User: The target is DNA mismatch repair protein MutS from Clostridia.

Target sequence: MPYSVTIDLHGQTVESAGQLLTQRLKQLSDEVREVTVLHGFHGGTALRDMVRRYKNPRIERKILGLNQGETIFVIIPKSKKKGEM

Starting nanobody: QVQLVESGGGLVQPGGSLRLSCAASGFTFSSYYMNWVRQPPGKGLEWVSDISPKGGRTTYADSVEGRFTIIRDNDKKMVYLQMTSLKTEDTAVYYCARGSLERRGGTEIEIIDYEGQGTQVTVSS

Structure prediction before any mutation:
Amino acid sequence: MPYSVTIDLHGQTVESAGQLLTQRLKQLSDEVREVTVLHGFHGGTALRDMVRRYKNPRIERKILGLNQGETIFVIIPKSKKKGEM
Amino acid sequence: QVQLVESGGGLVQPGGSLRLSCAASGFTFSSYYMNWVRQPPGKGLEWVSDISPKGGRTTYADSVEGRFTIIRDNDKKMVYLQMTSLKTEDTAVYYCARGSLERRGGTEIEIIDYEGQGTQVTVSS
């Protein structure tokens, strides 16, 4: 069964949230295709803005606009060719 | 006027199958990602699947991988969700949603900008 991953950034600083994202993305199993990042927006937009700018080679694309307090990372599978369109 | 109209929802037993349809109009359909998203009772929206503008790439939420198939027909401006091995946890209102595409710093950004009215799927004994 594929594993579902949610990374909750509430309570983090911008710097510590970026470090947490990088650490958690390194730990993903090979089968993970989606990561949901919870960053909020009501109490400020700093985490949201960092997540939208965040770069990591494991990210194929980002999906925005579904829920204002979260962003979805679509993850490059380890066994699949990158970027076929 | 962008319109997305879902249909095909209903009541089905666990282990059953169902096919959802989405009719699109009012925009250049073949230029957009298309998505299925769902809202389980008392919960927020969950992303389910998307399909690239030309249909060459599909991606699924891990909870539905291997059970659901997204299909698009650009000539008919239709999106489908073929669901099999349904579970009670799949009970939700299912929405068809349009994803615009932009590129920022080498990363594709998909922005969900329109949703249809939804179609109810209920998986119950």

Advisor: All structures and binding outcomes here are computed predictions, not laboratory measurements.

User: Numbering sequentially along each chain, how does the binder substitution E110Y affect the thermodynamic favourability of binding?

Advisor: Predicted favourability drops sharply, so the start remains the working design. Binder E110 forms a salt bridge with target R61, rests against I63, and pairs its backbone with those of K62 and L64. With tyrosine, the binder cannot be placed reliably. Its bulky ring may not fit so close to this target strand.

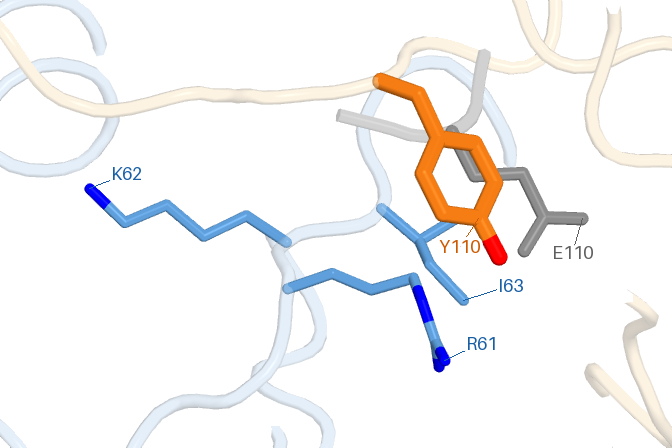
E110Y beside target R61, K62 and I63, with the old side chain gray, the new one orange and target residues blue. These views use one predicted model apiece and draw its polar contacts as dashes; a bond that most other predictions lack is treated as absent in the text.

User: Which way does affinity move with D50I and I109W?

Advisor: Far downward, by prediction, and neither is kept. Binder D50 pairs its charge with target R61, while binder I109 lies against target K62 and L64. The mutant has no dependable bound arrangement. Removing a partner for the arginine or crowding the strand with tryptophan could each be responsible.

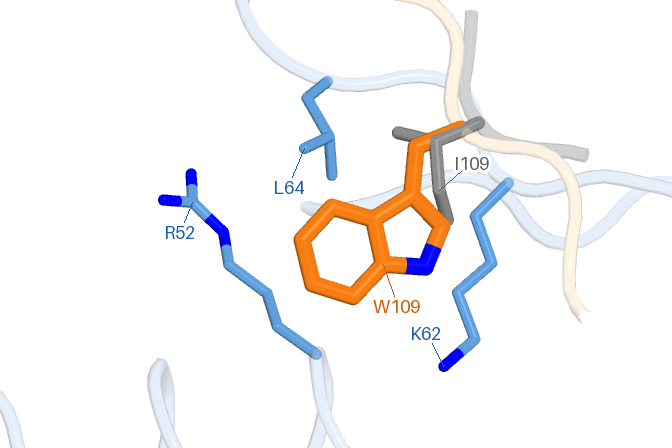
I109W with target R52, K62 and L64.

User: How does the I112L mutant bind compared with the working design?

Advisor: It is expected to bind about equally well, so I112 stays. Both residues nestle against target I63 and L66 and share a backbone hydrogen bond with target L64. This hydrophobic patch appears to accept either branching pattern.

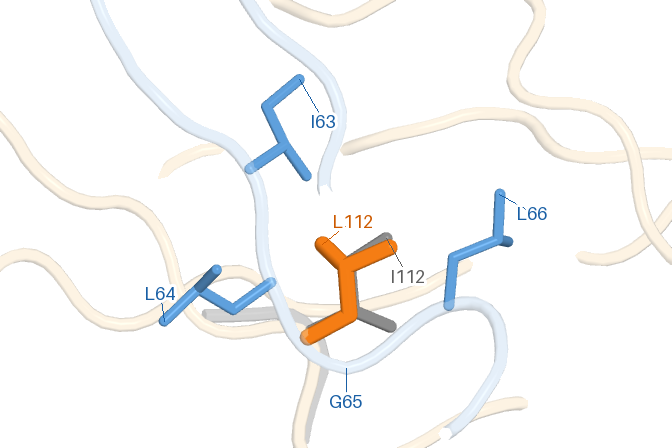
I112L with target I63, L64, G65 and L66.

User: Is E110M together with I111N enhancing, neutral or detrimental for affinity?

Advisor: Enhancing, as modelled, and this mutant becomes the working design. Binder M110 gives up the salt bridge to target R61 but retains the backbone pairing and the contact with I63. Binder N111 only grazes target L64, where isoleucine sits snugly.

The binder also shifts. Its L45 trades a backbone hydrogen bond to target N67 for one to T36, its W47 trades packing against target E34 for a backbone hydrogen bond, its E46 bonds to target S4, and its Y33 leaves target R61. The new seating may explain the gain, but neither substitution can take the credit alone.

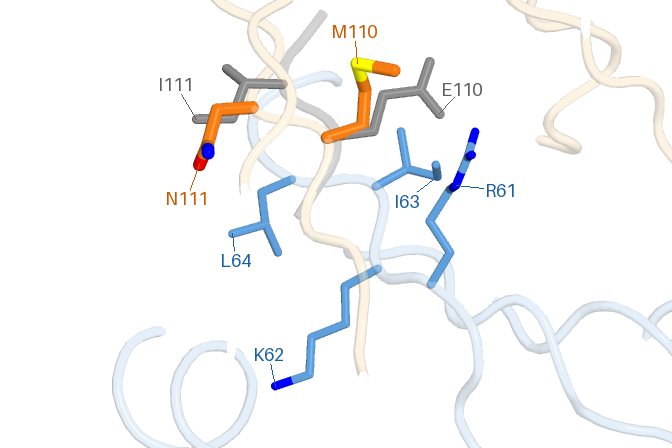
E110M and I111N with target R61, K62, I63 and L64.

User: Does M110V weaken or strengthen the association?

Advisor: It weakens the predicted association, so M110 stays. Valine preserves the backbone bonds to target K62 and L64 but loses touch with I63. The binder shifts again, with its Y33, L45 and W47 resuming their starting contacts and its E46 releasing target S4. In this setting, methionine's longer reach may help support the interface.

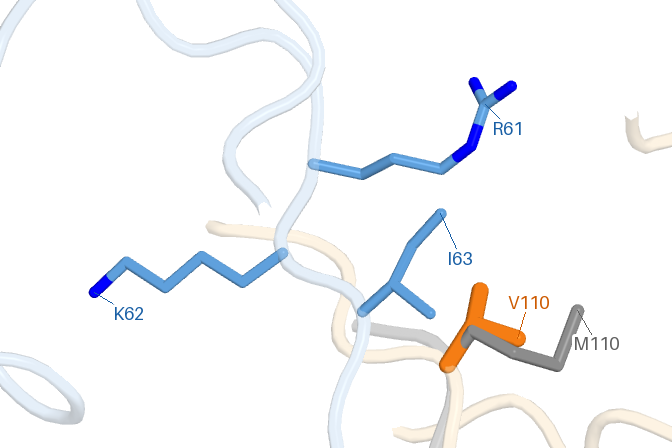
M110V with target R61, K62 and I63.

User: What happens to the favourability of binding with T59E?

Advisor: It falls steeply in the prediction, and T59 is retained. In the working design, this threonine only brushes target R61, yet glutamate leaves the binder without a reliable placement. An acid near arginine might look attractive, and the light original contact does not explain the loss. Perhaps there is too little room for a longer, charged side chain.

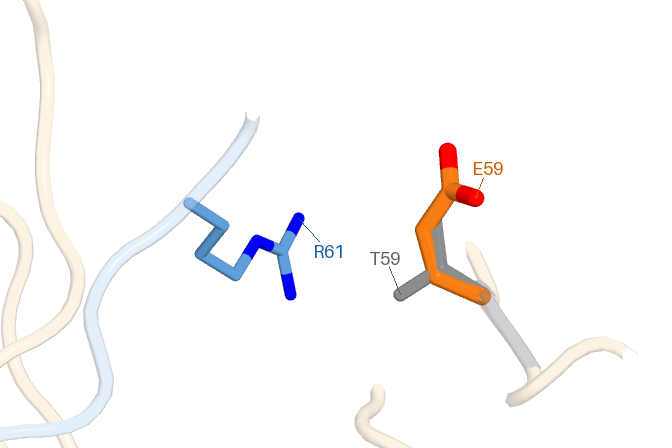
T59E near target R61, with the mutant laid onto the earlier design's pose.

User: Where does affinity go with K54R and I109L?

Advisor: Computed affinity goes a long way down, so both are dropped. Neither lysine nor arginine at binder position 54 holds a steady target contact. Binder L109 still meets target K62 but loses L64, although binder I112 gains contact with target I63. Isoleucine's shape may matter at 109, but an indirect effect of K54R cannot be excluded.

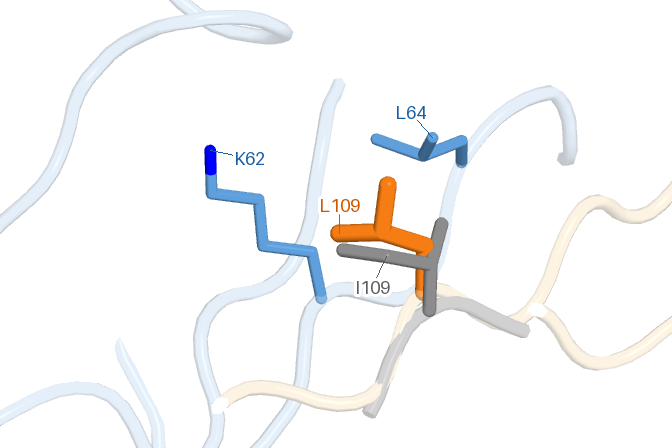
I109L with target K62 and L64.

User: How does a mutant with T107S and N111F compare with the working design?

Advisor: It is predicted to bind much more weakly and is set aside. Binder T107 hydrogen bonds to the backbone of target I59 and leans on R61. Serine, lacking the methyl group, merely skims target I59, E60 and K62. Binder F111 gains packing against target L64, but the hydrogen bonds from binder L45, E46 and W47 to target T36, S4 and E34 disappear. The added hydrophobic contact apparently cannot offset these losses.

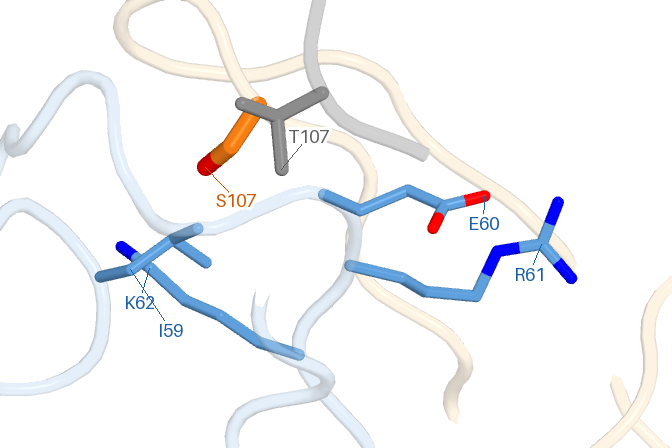
T107S with target I59, E60, R61 and K62.

User: How would you classify the effect of T107G with I109W on affinity?

Advisor: Strongly detrimental in the prediction, so neither carries forward. No trustworthy complex emerges. Glycine removes the side chain that engages target I59 and R61 and may loosen the binder loop, while tryptophan may crowd target K62 and L64. Both mutants containing I109W fare badly, though neither isolates it.

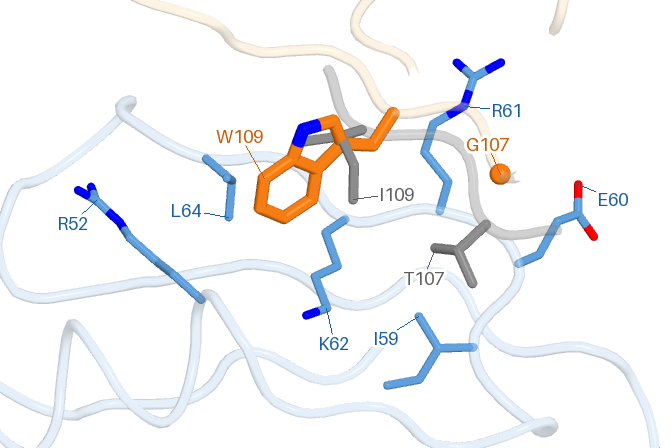
I109W and T107G laid onto the earlier design's pose, with target R52, I59, E60, R61, K62 and L64.

User: Is the association stronger or weaker with L101Y?

Advisor: Much weaker, as computed, and L101 stays. This binder leucine has no persistent target contact, yet with tyrosine the binder's placement becomes uncertain. The contacts do not explain this, though position 101 might help shape the binding loop.

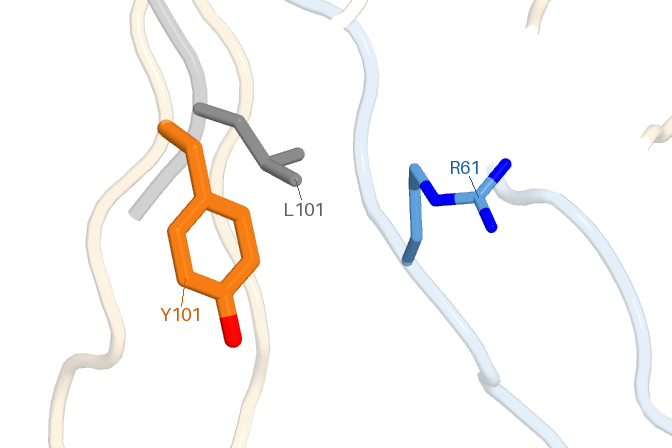
L101Y with target R61.

User: How do D50E and E108D affect the favourability of binding?

Advisor: Modelled favourability declines greatly, and the working design is unchanged. Binder D50 and E108 both form salt bridges with target R61. E108 also lies along that arginine and pairs with the backbone of target E60 and K62. The mutant keeps both charges but has no convincing bound position, suggesting that side chain length matters at one or both sites.

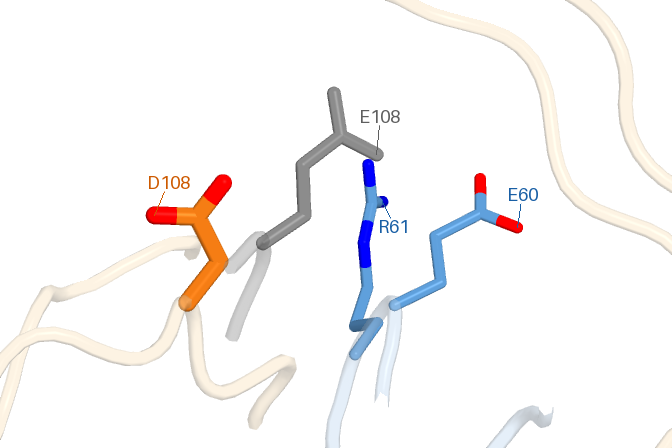
E108D with target E60 and R61.

User: In which direction do R104D and G106D move affinity?

Advisor: Upward, by prediction, making this the new working design. Binder R104 has no stable target partner, whereas D104 forms a salt bridge with K55 in a target loop. Binder position 106 only grazes target E60 before and after, and binder I112 gains contact with target I63. The new charge pair is a plausible cause, although the substitutions arrive together.

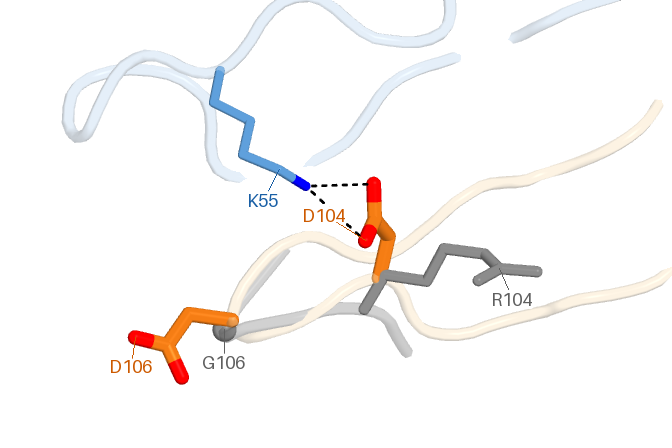
G106D and R104D with target K55.

User: How well does a mutant with E108L and M110Y bind relative to that design?

Advisor: Its expected binding is far weaker, so both are discarded. The complex cannot be modelled with confidence. Leucine cannot reproduce binder E108's salt bridge to target R61, and tyrosine again puts a ring at binder position 110, beside the target strand. That echoes E110Y, but either substitution could contribute.

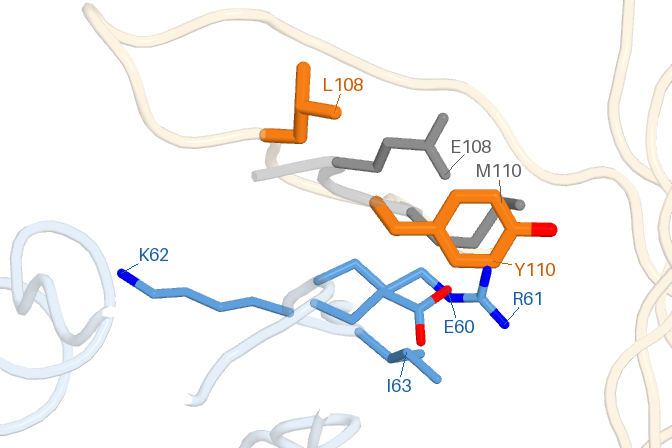
M110Y and E108L with target E60, R61, K62 and I63.

User: With binder D104 and D106 present, does M110V weaken or strengthen the association?

Advisor: It strengthens the predicted association and joins the working design. Binder V110 keeps the backbone bonds to target K62 and L64 and rests against R61 instead of I63. Binder Y33 gains a hydrogen bond and packing with target R61, and binder W47 exchanges its backbone bond to target E34 for packing. Binder D62 loses a salt bridge to target R33, and binder I112 loses contact with target G65.

The same substitution is unfavourable without D104 and D106. Those changes may settle the loop so that a compact valine helps enclose target R61.

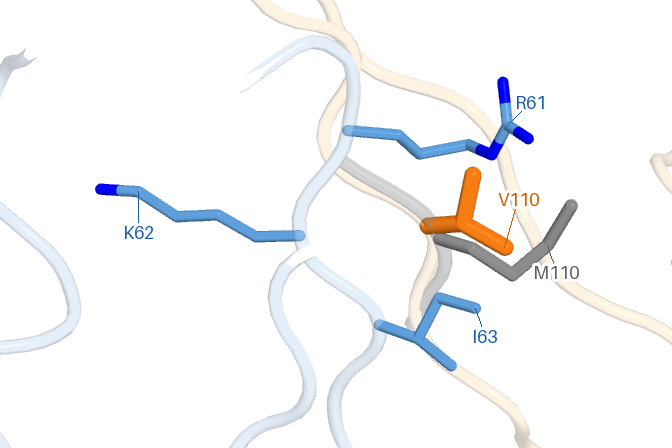
M110V alongside target R61, K62 and I63.

User: What do Y33R and R57S do to the favourability of binding?

Advisor: They lower it in the prediction and are not kept. Binder Y33's hydrogen bond and packing with target R61 give way to a positive charge near that arginine. Binder S57 loses R57's salt bridge to target E60, along with its own proximity to the like charge of R61. Binder W47 also loses packing against target E34 and I72, despite gained contacts at binder T59, D62 and V110. Repulsion from R33 on the binder is a plausible contributor.

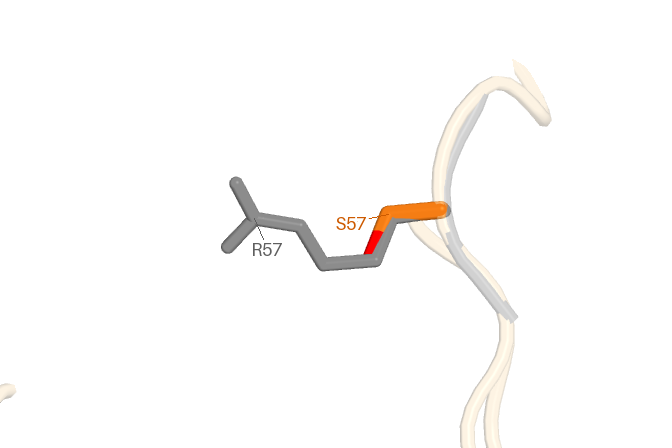
R57S with the old binder laid onto the new pose and no target residue near enough to draw.

User: Which way does affinity move with R57S and D106G?

Advisor: Predicted affinity stays about where it is, and the working design keeps R57 and D106. Binder S57 only brushes target E60, as does either residue at 106. Losing attraction to target E60 may be balanced by relieving repulsion from R61. Unless the two substitutions offset each other, this points to Y33R as the previous mutant's problem and R104D as the source of the earlier gain.

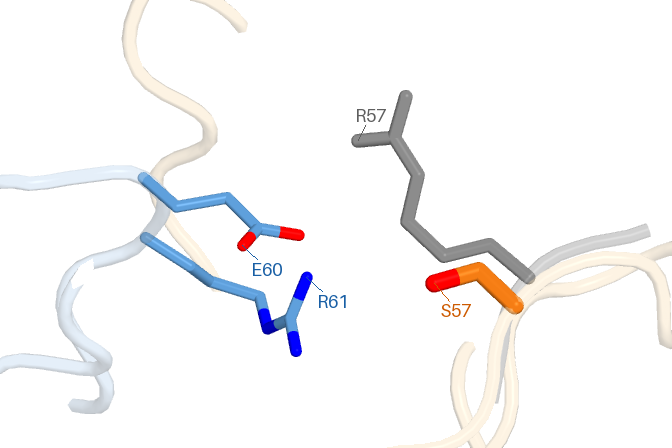
R57S with target E60 and R61.

User: How does the N111T mutant bind compared with the working design?

Advisor: About as tightly, as modelled, so N111 stays. Binder N111 lightly touches target L64 and G65, while threonine sits more closely against L64. Closer packing here seems to add little.

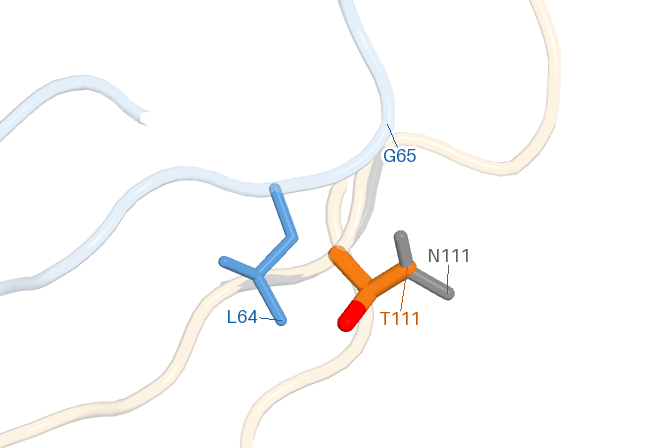
N111T with target L64 and G65.

User: Which design comes out best overall, and what does this target want from a binder?

Advisor: The best carries R104D, G106D, E110V and I111N, and its predicted binding is far better than the start's, with a confidently modelled interface.

Final sequence: QVQLVESGGGLVQPGGSLRLSCAASGFTFSSYYMNWVRQPPGKGLEWVSDISPKGGRTTYADSVEGRFTIIRDNDKKMVYLQMTSLKTEDTAVYYCARGSLERDGDTEIVNIDYEGQGTQVTVSS

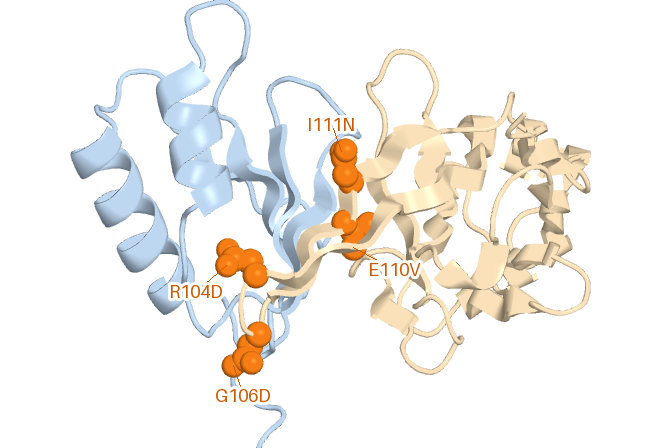
The whole final complex, with the target pale blue, the binder pale orange and side chains that differ from the start as orange spheres.

The predictions favour a binder loop that pairs its backbone, through positions 108, 110 and 112, with the target strand from E60 to L64. Target R61 is the focus, met by the binder's acids D50 and E108, aromatic Y33, threonines T59 and T107, and V110. An acid at binder position 104 adds a salt bridge to target K55.

They also favour hydrophobic cover beside that cluster: binder I109 against target K62 and L64, isoleucine or leucine at binder 112 against target I63 and L66, binder V37 and L45 on target L66, and binder W47 across target E34, I63 and I72. At binder 110, the preference between methionine and valine depends on the surrounding loop, while positions 57, 106 and 111 tolerate some variation.

The predictions argue against tyrosine at binder 101 or 110 and glutamate at 59. Less certainly, because the evidence comes from paired substitutions, they discourage a positive charge at 33, trimming T107, replacing I109, or changing the charge or length of the acids that hold target R61.